Reading a charged edge: designing a minibinder against the nickel chaperone HypA

Our target today is HypA, the hydrogenase maturation nickel metallochaperone, here from Acidobacteriota, a protein that helps deliver nickel to hydrogenase enzymes.

The target's sequence: MHELSIAVSIVDAVCEELQRRGDPRLIAVHLTMGALSGVVKESLLFAYDAACEGTPLAGTQLVIEETPGEEFLVTALEIEDERDAAD

The site is mostly one strand of the target, running from L73 to E82, with R83 just beyond it. Two features matter. The strand carries greasy residues, such as L73, L77 and I79, and then a run of acids: E78, E80, D81 and E82. Beside it sit two positive residues, R21 on a helix and R83 at the strand's end.

The binder is a minibinder of 94 residues. The starting sequence: QLLRDYYYYRNKEERREWFRLGKSGNLYVAELYREEGGKRRALIILFPNLSSFIEFLRRNLGVSEERLKELFENPEKREEFDRLIASIRRRIRQ

Folding the sequences together gives this model.
């Protein structure tokens, strides 16, 4: 439940960022998660897959970097698109 | 929305790599692009505050934090900033 609510928030935030960029193909979401954050990695990974169902993020990877601190934030997005004419 | 990119360096060879720096809402953003074979990939790195953003640039450029803040916050120094951005591209490619 806790991890599912978190996963939904991540998916919503990522979807908004993708929309601002013209809906490129998402490859991966990078997350930094501190040991003191109170979040269980395996539970979050499971919840992420569930939260992505029915969204453009279905089938994308959540890449988690663990740290000793309290951090919990999306740190990077990997995206792919076709090259446009503008240069 | 992103802060307008200040500078944008292009490599015209078969593989093209460049960087964009900006701001999206309250986040600072570094966008690392690679283009090859008609496909463009990007790593969009999000920073929650100016300090973490400057530290990222410092680690990758080897330039003092004070110098980076001066260049980022002073639009009249944009040419210097372009040279700094080009240096980032070379280091990150390694």
């Amino acid at each position: 439940m806790h991890e599912l609510s978190i996963a939904v928030s991540i998916v919503d935030a990522v979807c908004e960022e993708l929309q601002r960029r013209g809906d490129p193909r998402l490859i991966a979401v990078h997350l930094t998660m501190g040991a003191l954050s109170g979040v269980v990695k395996e539970s979050l990974l499971f919840a992420y897959d569930a939260a992505c169902e029915g969204t453009p993020l279905a089938g994308t990877q959540l890449v988690i970097e663990e740290t000793p601190g309290e951090e919990f934030l999306v740190t990077a997005l990997e995206i792919e698109d076709e090259r446009d004419a503008a240069d | 929305q992103l802060l307008r990119d200040y500078y944008y360096y292009r490599n015209k060879e078969e593989r093209r790599e460049w960087f964009r720096l900006g701001k999206s809402g309250n986040l600072y953003v570094a966008e690392l692009y690679r283009e090859e074979g008609g496909k463009r990939r990007a790593l969009i790195i999000l920073f929650p505050n100016l300090s973490s953003f400057i530290e990222f640039l410092r680690r990758n450029l080897g330039v003092s934090e004070e110098r980076l803040k001066e260049l980022f916050e002073n639009p009249e120094k944009r040419e210097e900033f372009d040279r700094l951005i080009a240096s980032i591209r070379r280091r990150i490619r390694q």

Its fourth strand, around residues 39 to 46, lies along the target strand, and the two are joined by hydrogen bonds between backbones at binder positions 40, 42, 44 and 46. Around that core, the binder's E31 pairs with the target's R21, E35 with R83, and R41 with E80. Nobody has made or tested any of these binders: the structures, and every effect on binding, are computed. The starting design is our first template, and each trial is compared with the template of the moment.

Trial 1. The substitution is E to S at position 76, in a loop of the binder. The E76S variant shows essentially unchanged predicted binding, and the template stays as it is. The glutamate has no steady contact with the target, and neither does the serine. Removing a negative charge out here probably matters little because the target is not within reach.

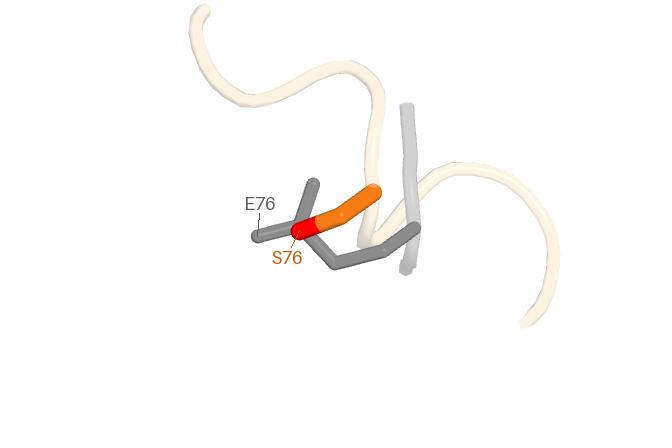
Close-up of E76S, with the old side chain in gray and the new one in orange; no target residue, which would be blue, is close enough to be drawn. Each close-up shows one of several predicted models, with close polar atoms joined by dashes; a bond that most other predictions lack is treated as absent in the text.

Trial 2. Now I to W at position 44, in the middle of the binder's fourth strand. I44W against the template: predicted far worse, so the template stays. The isoleucine packs against the target's R21 and I79, while its backbone bonds to that of L77. With tryptophan, the model finds no placement we can trust, so there are no new contacts to read. A likely reason is size: the bulky ring may not fit where isoleucine did.

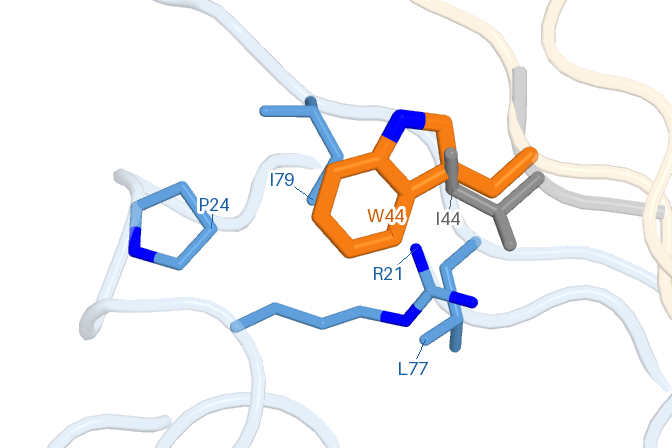
Close-up of I44W, with the target's R21, P24, L77 and I79.

Trial 3. Three substitutions arrive together: R to N at position 10, A to L at position 42 and I to S at position 45. The binder bearing all three is predicted to stick to the target much worse than the template, which is kept. R10 has no steady contact with the target, A42 packs on I79 and shares a backbone bond with it, and I45 lightly grazes T75 and A76. The triple variant has no dependable pose. Leucine is much larger than alanine, which may be part of the trouble, but the trial cannot separate the three.

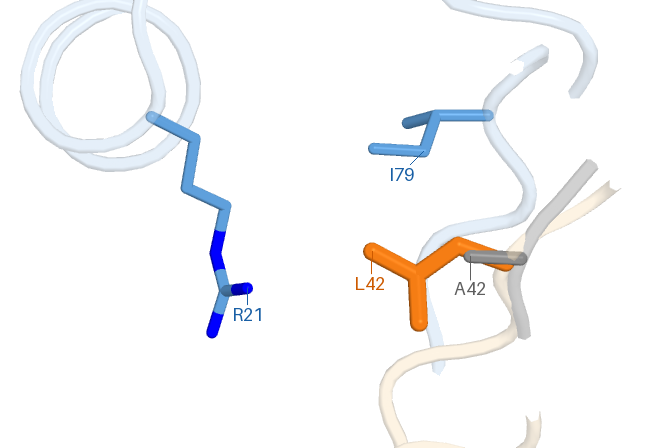
Close-up of A42L, with the target's R21 and I79.

Trial 4. A single change: L to T at position 46, near the end of the fourth strand. With L46T, the predicted hold of the binder on the target loosens greatly, and the template remains. The backbone bond to T75 survives, and the threonine side chain even adds a hydrogen bond to the backbone of V74. Yet the neighboring L43 no longer packs on A76. Threonine is smaller and more polar than leucine, so the likely cost is greasy contact that one extra hydrogen bond does not repay.

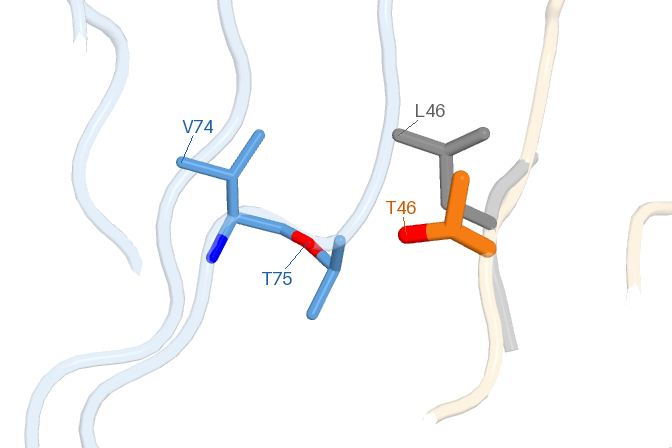
Close-up of L46T, with the target's V74 and T75.

Trial 5. Three again: L to I at position 2, E to W at position 35 and K to L at position 39. The predicted change in binding for this set is a decrease, and the template is not replaced. Position 2 has no steady contact before or after. E35 had a salt bridge to the target's R83; W35 packs on D84 and A85 instead. L39 still packs on E80, and now on E82, but without lysine's positive charge. R40 gains a salt bridge to D81, while G38 loses its backbone bond to R83. Trading charged partners for greasy ones beside charged residues is a plausible cost, shared among edits we cannot untangle.

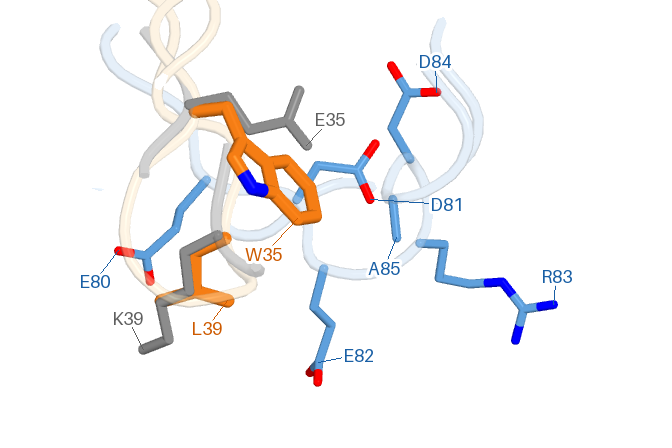
Close-up of K39L and E35W, with the target's E80, D81, E82, R83, D84 and A85.

Trial 6. Next, L to V at position 2, K to E at position 12 and R to L at position 40. Introducing this trio into the binder decreases its predicted affinity for the target, so the template carries on. Positions 2 and 12 touch nothing steadily in either version. At 40, the backbone bond to D81 persists, and leucine packs on D81, where arginine had packed on R83. E35 and G38 both lose their contacts with R83, although E31 and I44 each gain some packing. Leucine cannot offer D81 a positive charge, which may contribute, but the edits came as a set.

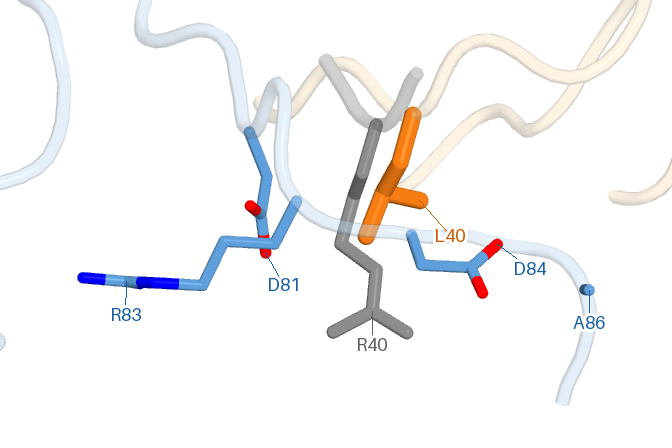
Close-up of R40L, with the target's D81, R83, D84 and A86.

Trial 7. Back to position 42 with one substitution, A to M. The A42M variant shows much poorer predicted binding, and the template holds. Methionine keeps the backbone bond to I79 but not alanine's packing on that residue. Further along, E35 and G38 let go of R83. Since this edit stands alone, the loss belongs to it, and the simplest inference is that the longer side chain is too big for this spot.

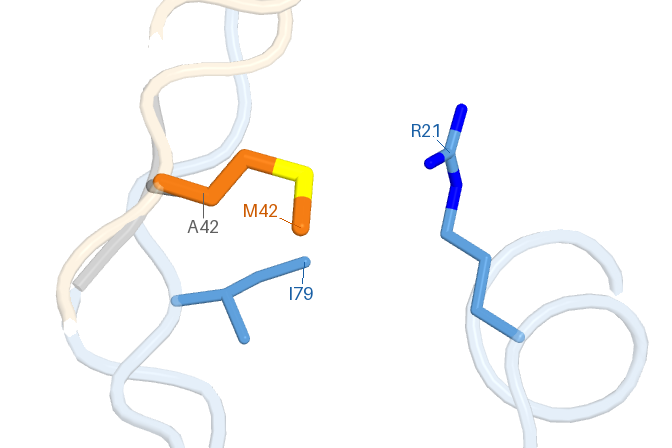
Close-up of A42M, with the target's R21 and I79.

Trial 8. Three substitutions: E to N at position 31, R to K at position 40 and L to F at position 46. The combination against the template: predicted worse, and not carried forward. N31 keeps a hydrogen bond to R21 but gives up the salt bridge. K40 keeps only its backbone bond to D81. F46 looks busy, packing on E17, A76 and L77, and yet E35 and G38 lose R83. Losing the negative charge opposite R21 is one plausible cost; how the blame divides is unknown.

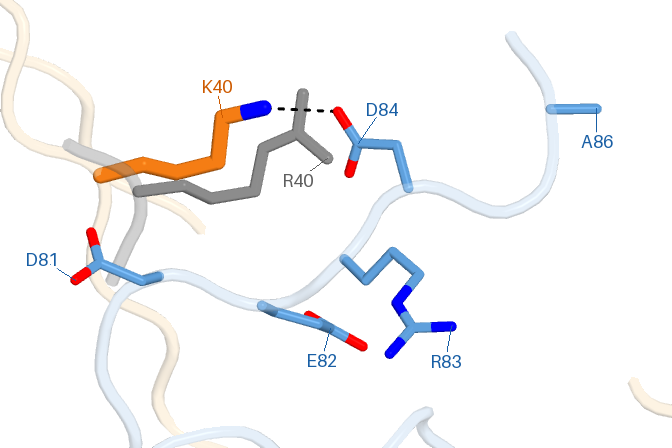
Close-up of R40K, with the target's D81, E82, R83, D84 and A86.

Trial 9. Here we have W to Y at position 18, A to G at position 42 and K to L at position 77. The binder bearing all three is predicted to stick to the target better than the template, and it becomes the new template. Y18 only brushes R83, and position 77 has no steady contact in either version. G42 keeps the backbone bond to I79 while shedding the side-chain packing, and R40 now forms a salt bridge with D81. Glycine is the smallest residue, which may suit a tight spot, but no trial isolates it from its two companions.

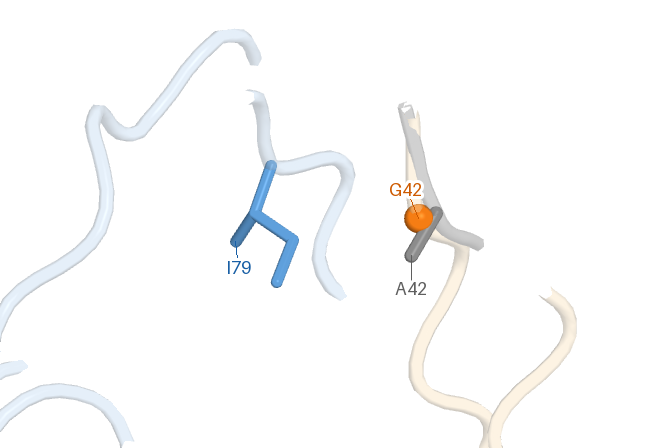
Close-up of A42G, with the target's I79.

Trial 10. On this new template, I to Y at position 45, also in the fourth strand. With I45Y, the predicted hold of the binder on the target is about unchanged, and the template stays. The isoleucine grazes T75 and A76; the tyrosine packs more firmly on A76. The larger aromatic ring finds something to lean on, but that contact does not appear to buy anything.

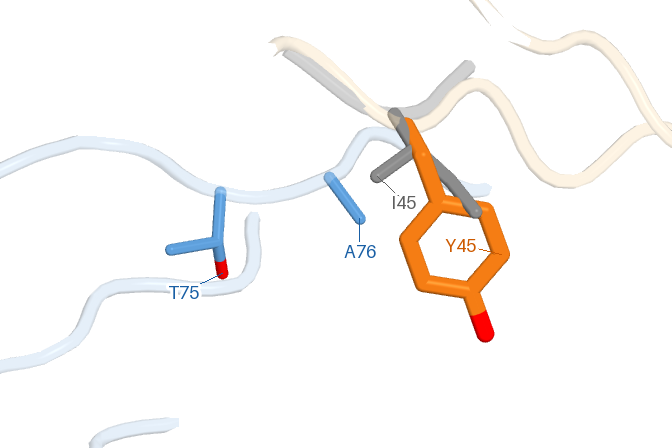
Close-up of I45Y, with the target's T75 and A76.

Trial 11. Three substitutions, all to aromatics: S to F at position 24, G to F at position 42 and I to W at position 44. The predicted change in binding is a large decrease, and the template is kept. S24 had hydrogen bonds to E17 and R20, G42 its backbone bond to I79, and I44 its packing on R21 and I79. None can be followed into the variant, whose pose is unreliable. Crowding is the likely problem, since all three newcomers are bulkier than what they replace.

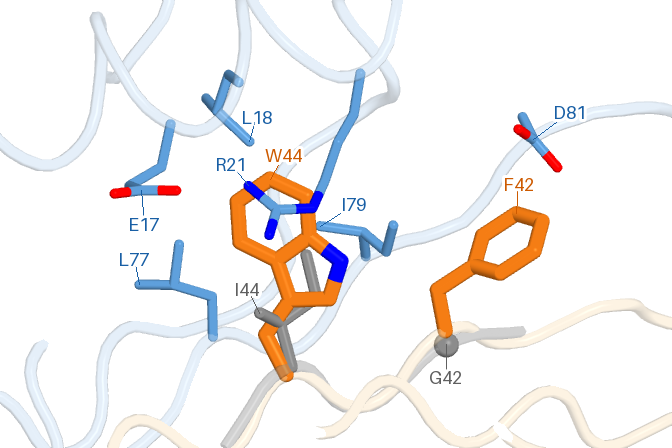
Close-up of I44W and G42F, the variant laid onto the earlier design's pose, with the target's E17, L18, R21, L77, I79 and D81.

Trial 12. A quiet location: A to S at position 86, in the binder's third helix. Introducing A86S leaves the predicted affinity for the target about unchanged, and the template stays. Neither residue has a steady contact with the target. A small side chain replaces another small one, away from the interface, so little effect is unsurprising.

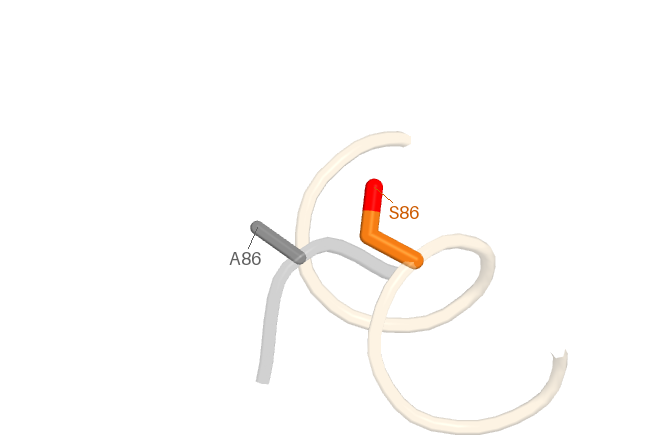
Close-up of A86S, the old binder laid onto the new pose; no target residue is close enough to be drawn.

Trial 13. Position 40 again, this time alone: R to Y. The R40Y variant shows poorer predicted binding, so the template stands. The arginine has a salt bridge to D81 and packs on both D81 and R83, despite sharing R83's positive charge. The tyrosine keeps just the backbone bond to D81, and E35 and G38 lose contacts with R83. The likely reason is the missing positive charge beside an acid.

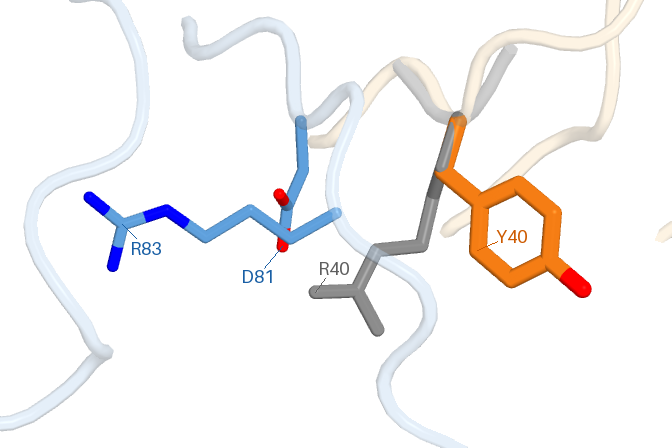
Close-up of R40Y, with the target's D81 and R83.

Trial 14. Three substitutions: V to M at position 29, I to Y at position 44 and I to M at position 45. The set against the template: predicted far worse, and the template is retained. V29 merely grazes R21 and I45 grazes T75 and A76, whereas I44 packs on R21 and I79. The variant's pose is not trustworthy, so no new contacts can be read. Tyrosine at 44 is a large ring replacing a mid-sized side chain, which makes it a suspect but not a proven culprit.

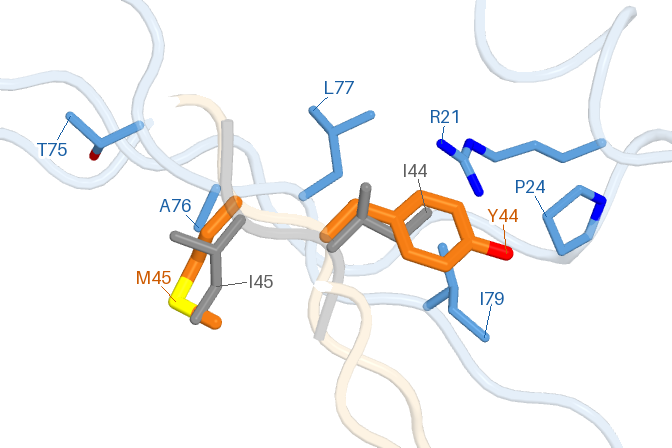
Close-up of I44Y and I45M, with the target's R21, P24, T75, A76, L77 and I79.

Trial 15. Now K to N at position 39, L to Q at position 43 and I to P at position 45. The binder bearing them is predicted to stick to the target worse than the template, which is unchanged. N39 makes a hydrogen bond to E80 and packs on it; Q43 makes one to E78, where leucine had only packed. P45 grazes the same two residues as before. Local contacts look, if anything, richer, so they do not explain the result. Proline's lack of a backbone NH could disturb a strand, though that remains a guess.

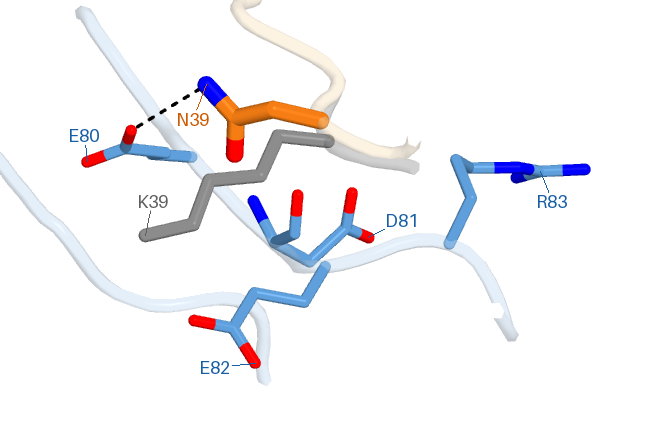
Close-up of K39N, with the target's E80, D81, E82 and R83.

Trial 16. A single change in a binder loop: E to G at position 13. With E13G, the predicted hold of the binder on the target tightens, and this variant becomes the template. Position 13 has no steady contact before or after. Elsewhere, S24 gains a hydrogen bond to R21 and Y33 packs on I79, while R20 comes near R21, a pairing of like charges. The edit stands alone, so the gain is its own, but the contacts do not show how a loop residue brings it about.

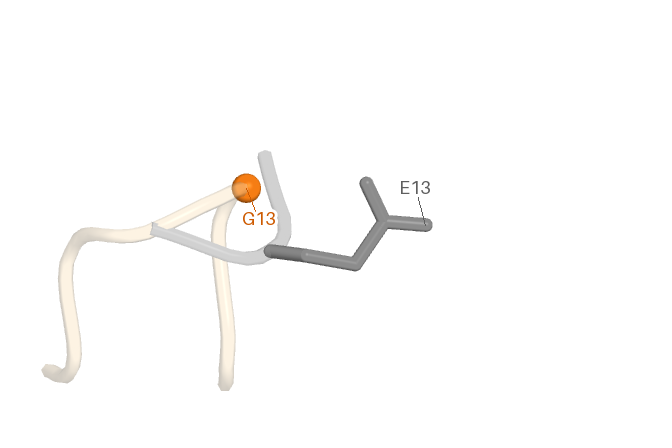
Close-up of E13G; no target residue is close enough to be drawn.

Trial 17. On the newest template, I to S at position 45. The predicted change in binding is a decrease, and the template is kept. The serine grazes T75 and A76 just as the isoleucine did. What disappears is elsewhere: the S24 bond to R21, the Y33 packing on I79 and the R20 approach to R21. Serine is smaller and more polar, but the contacts at 45 itself do not account for the drop.

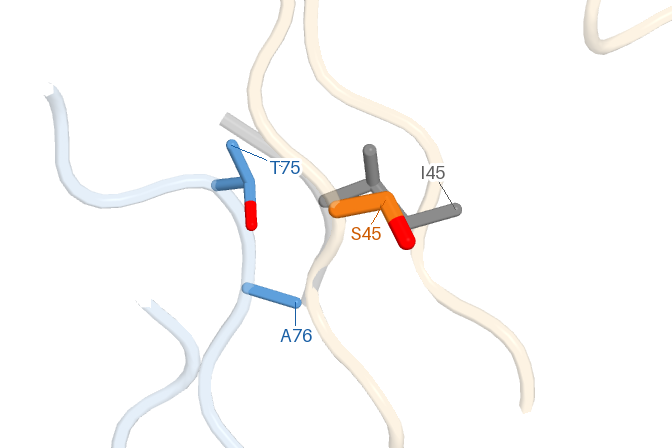
Close-up of I45S, with the target's T75 and A76.

Trial 18. An edit we have met, on a different template: I to Y at position 45. Introducing it now decreases the predicted affinity for the target, and the template remains. Tyrosine again packs on A76, and E31 and L43 gain packing on R21 and E78. But the same S24, Y33 and R20 contacts vanish. The same substitution was neutral before E13G, so its effect seems to depend on the background.

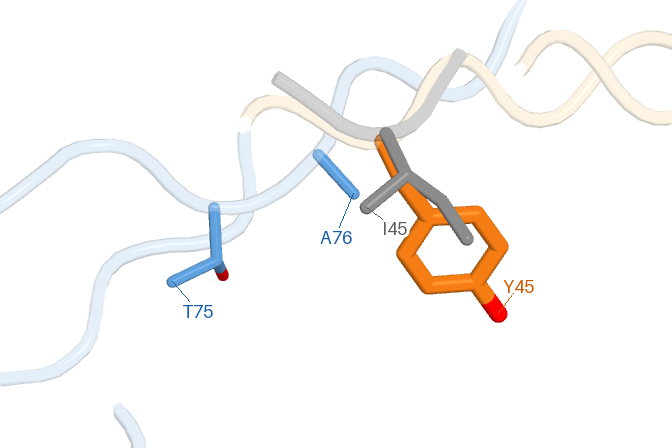
Close-up of I45Y, with the target's T75 and A76.

Trial 19. Three substitutions: K to E at position 39, G to N at position 42 and L to S at position 46. The triple variant shows far poorer predicted binding, and the template is not displaced. K39 had a salt bridge to E80, G42 a backbone bond to I79, and L46 a backbone bond to T75 plus packing on L77. The variant offers no reliable pose. Glutamate at 39 would put a negative charge near the target's acids, a plausible penalty, but the three effects cannot be separated.

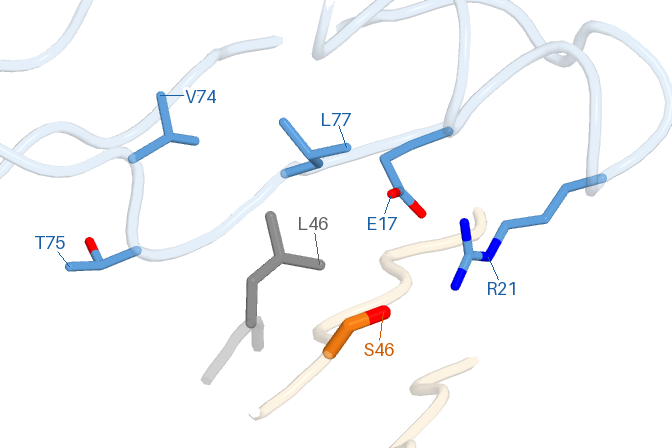
Close-up of L46S, the variant laid onto the earlier design's pose, with the target's E17, R21, V74, T75 and L77.

The overall best is therefore the template from trial 16, carrying W18Y, A42G, K77L and E13G. It is predicted to bind far better than the starting design, with a confidently modelled interface.

The final sequence: QLLRDYYYYRNKGERREYFRLGKSGNLYVAELYREEGGKRRGLIILFPNLSSFIEFLRRNLGVSEERLKELFENPELREEFDRLIASIRRRIRQ

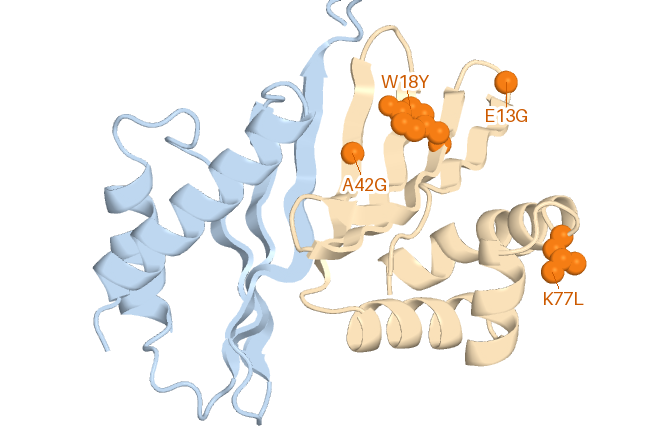
The whole final complex, with the target in pale blue, the binder in pale orange and the side chains that differ from the start as orange spheres.

So what does this target want from a binder? The predictions favor a strand laid along L73 to E82, with side chains matched to each stretch. At position 44 they favor isoleucine; tryptophan alone is heavily penalized, and tyrosine fails in company. At 46 they favor leucine: threonine alone is costly, and serine and phenylalanine appear only in losing sets. At 42 they favor a very small residue. Methionine alone does badly, larger residues fail in combinations, and glycine comes in with a winning set, though its own share is unknown.

Toward the acidic end, the predictions favor positive side chains: arginine at 40, where tyrosine alone does worse, and probably lysine at 39, where every replacement came with other edits. Lysine at 40 also came in a losing set, so charge alone may not be enough. Opposite R21 and R83, glutamates at 31 and 35 look worth keeping, again on mixed evidence. Position 45 is best left as isoleucine in the final background. The things to avoid are bulk at 42 and 44, polar replacements at 46, and loss of positive charge at 40. And E13G leaves a last lesson: a residue that never touches the target can still shift the predicted binding, even when the contacts do not tell us why.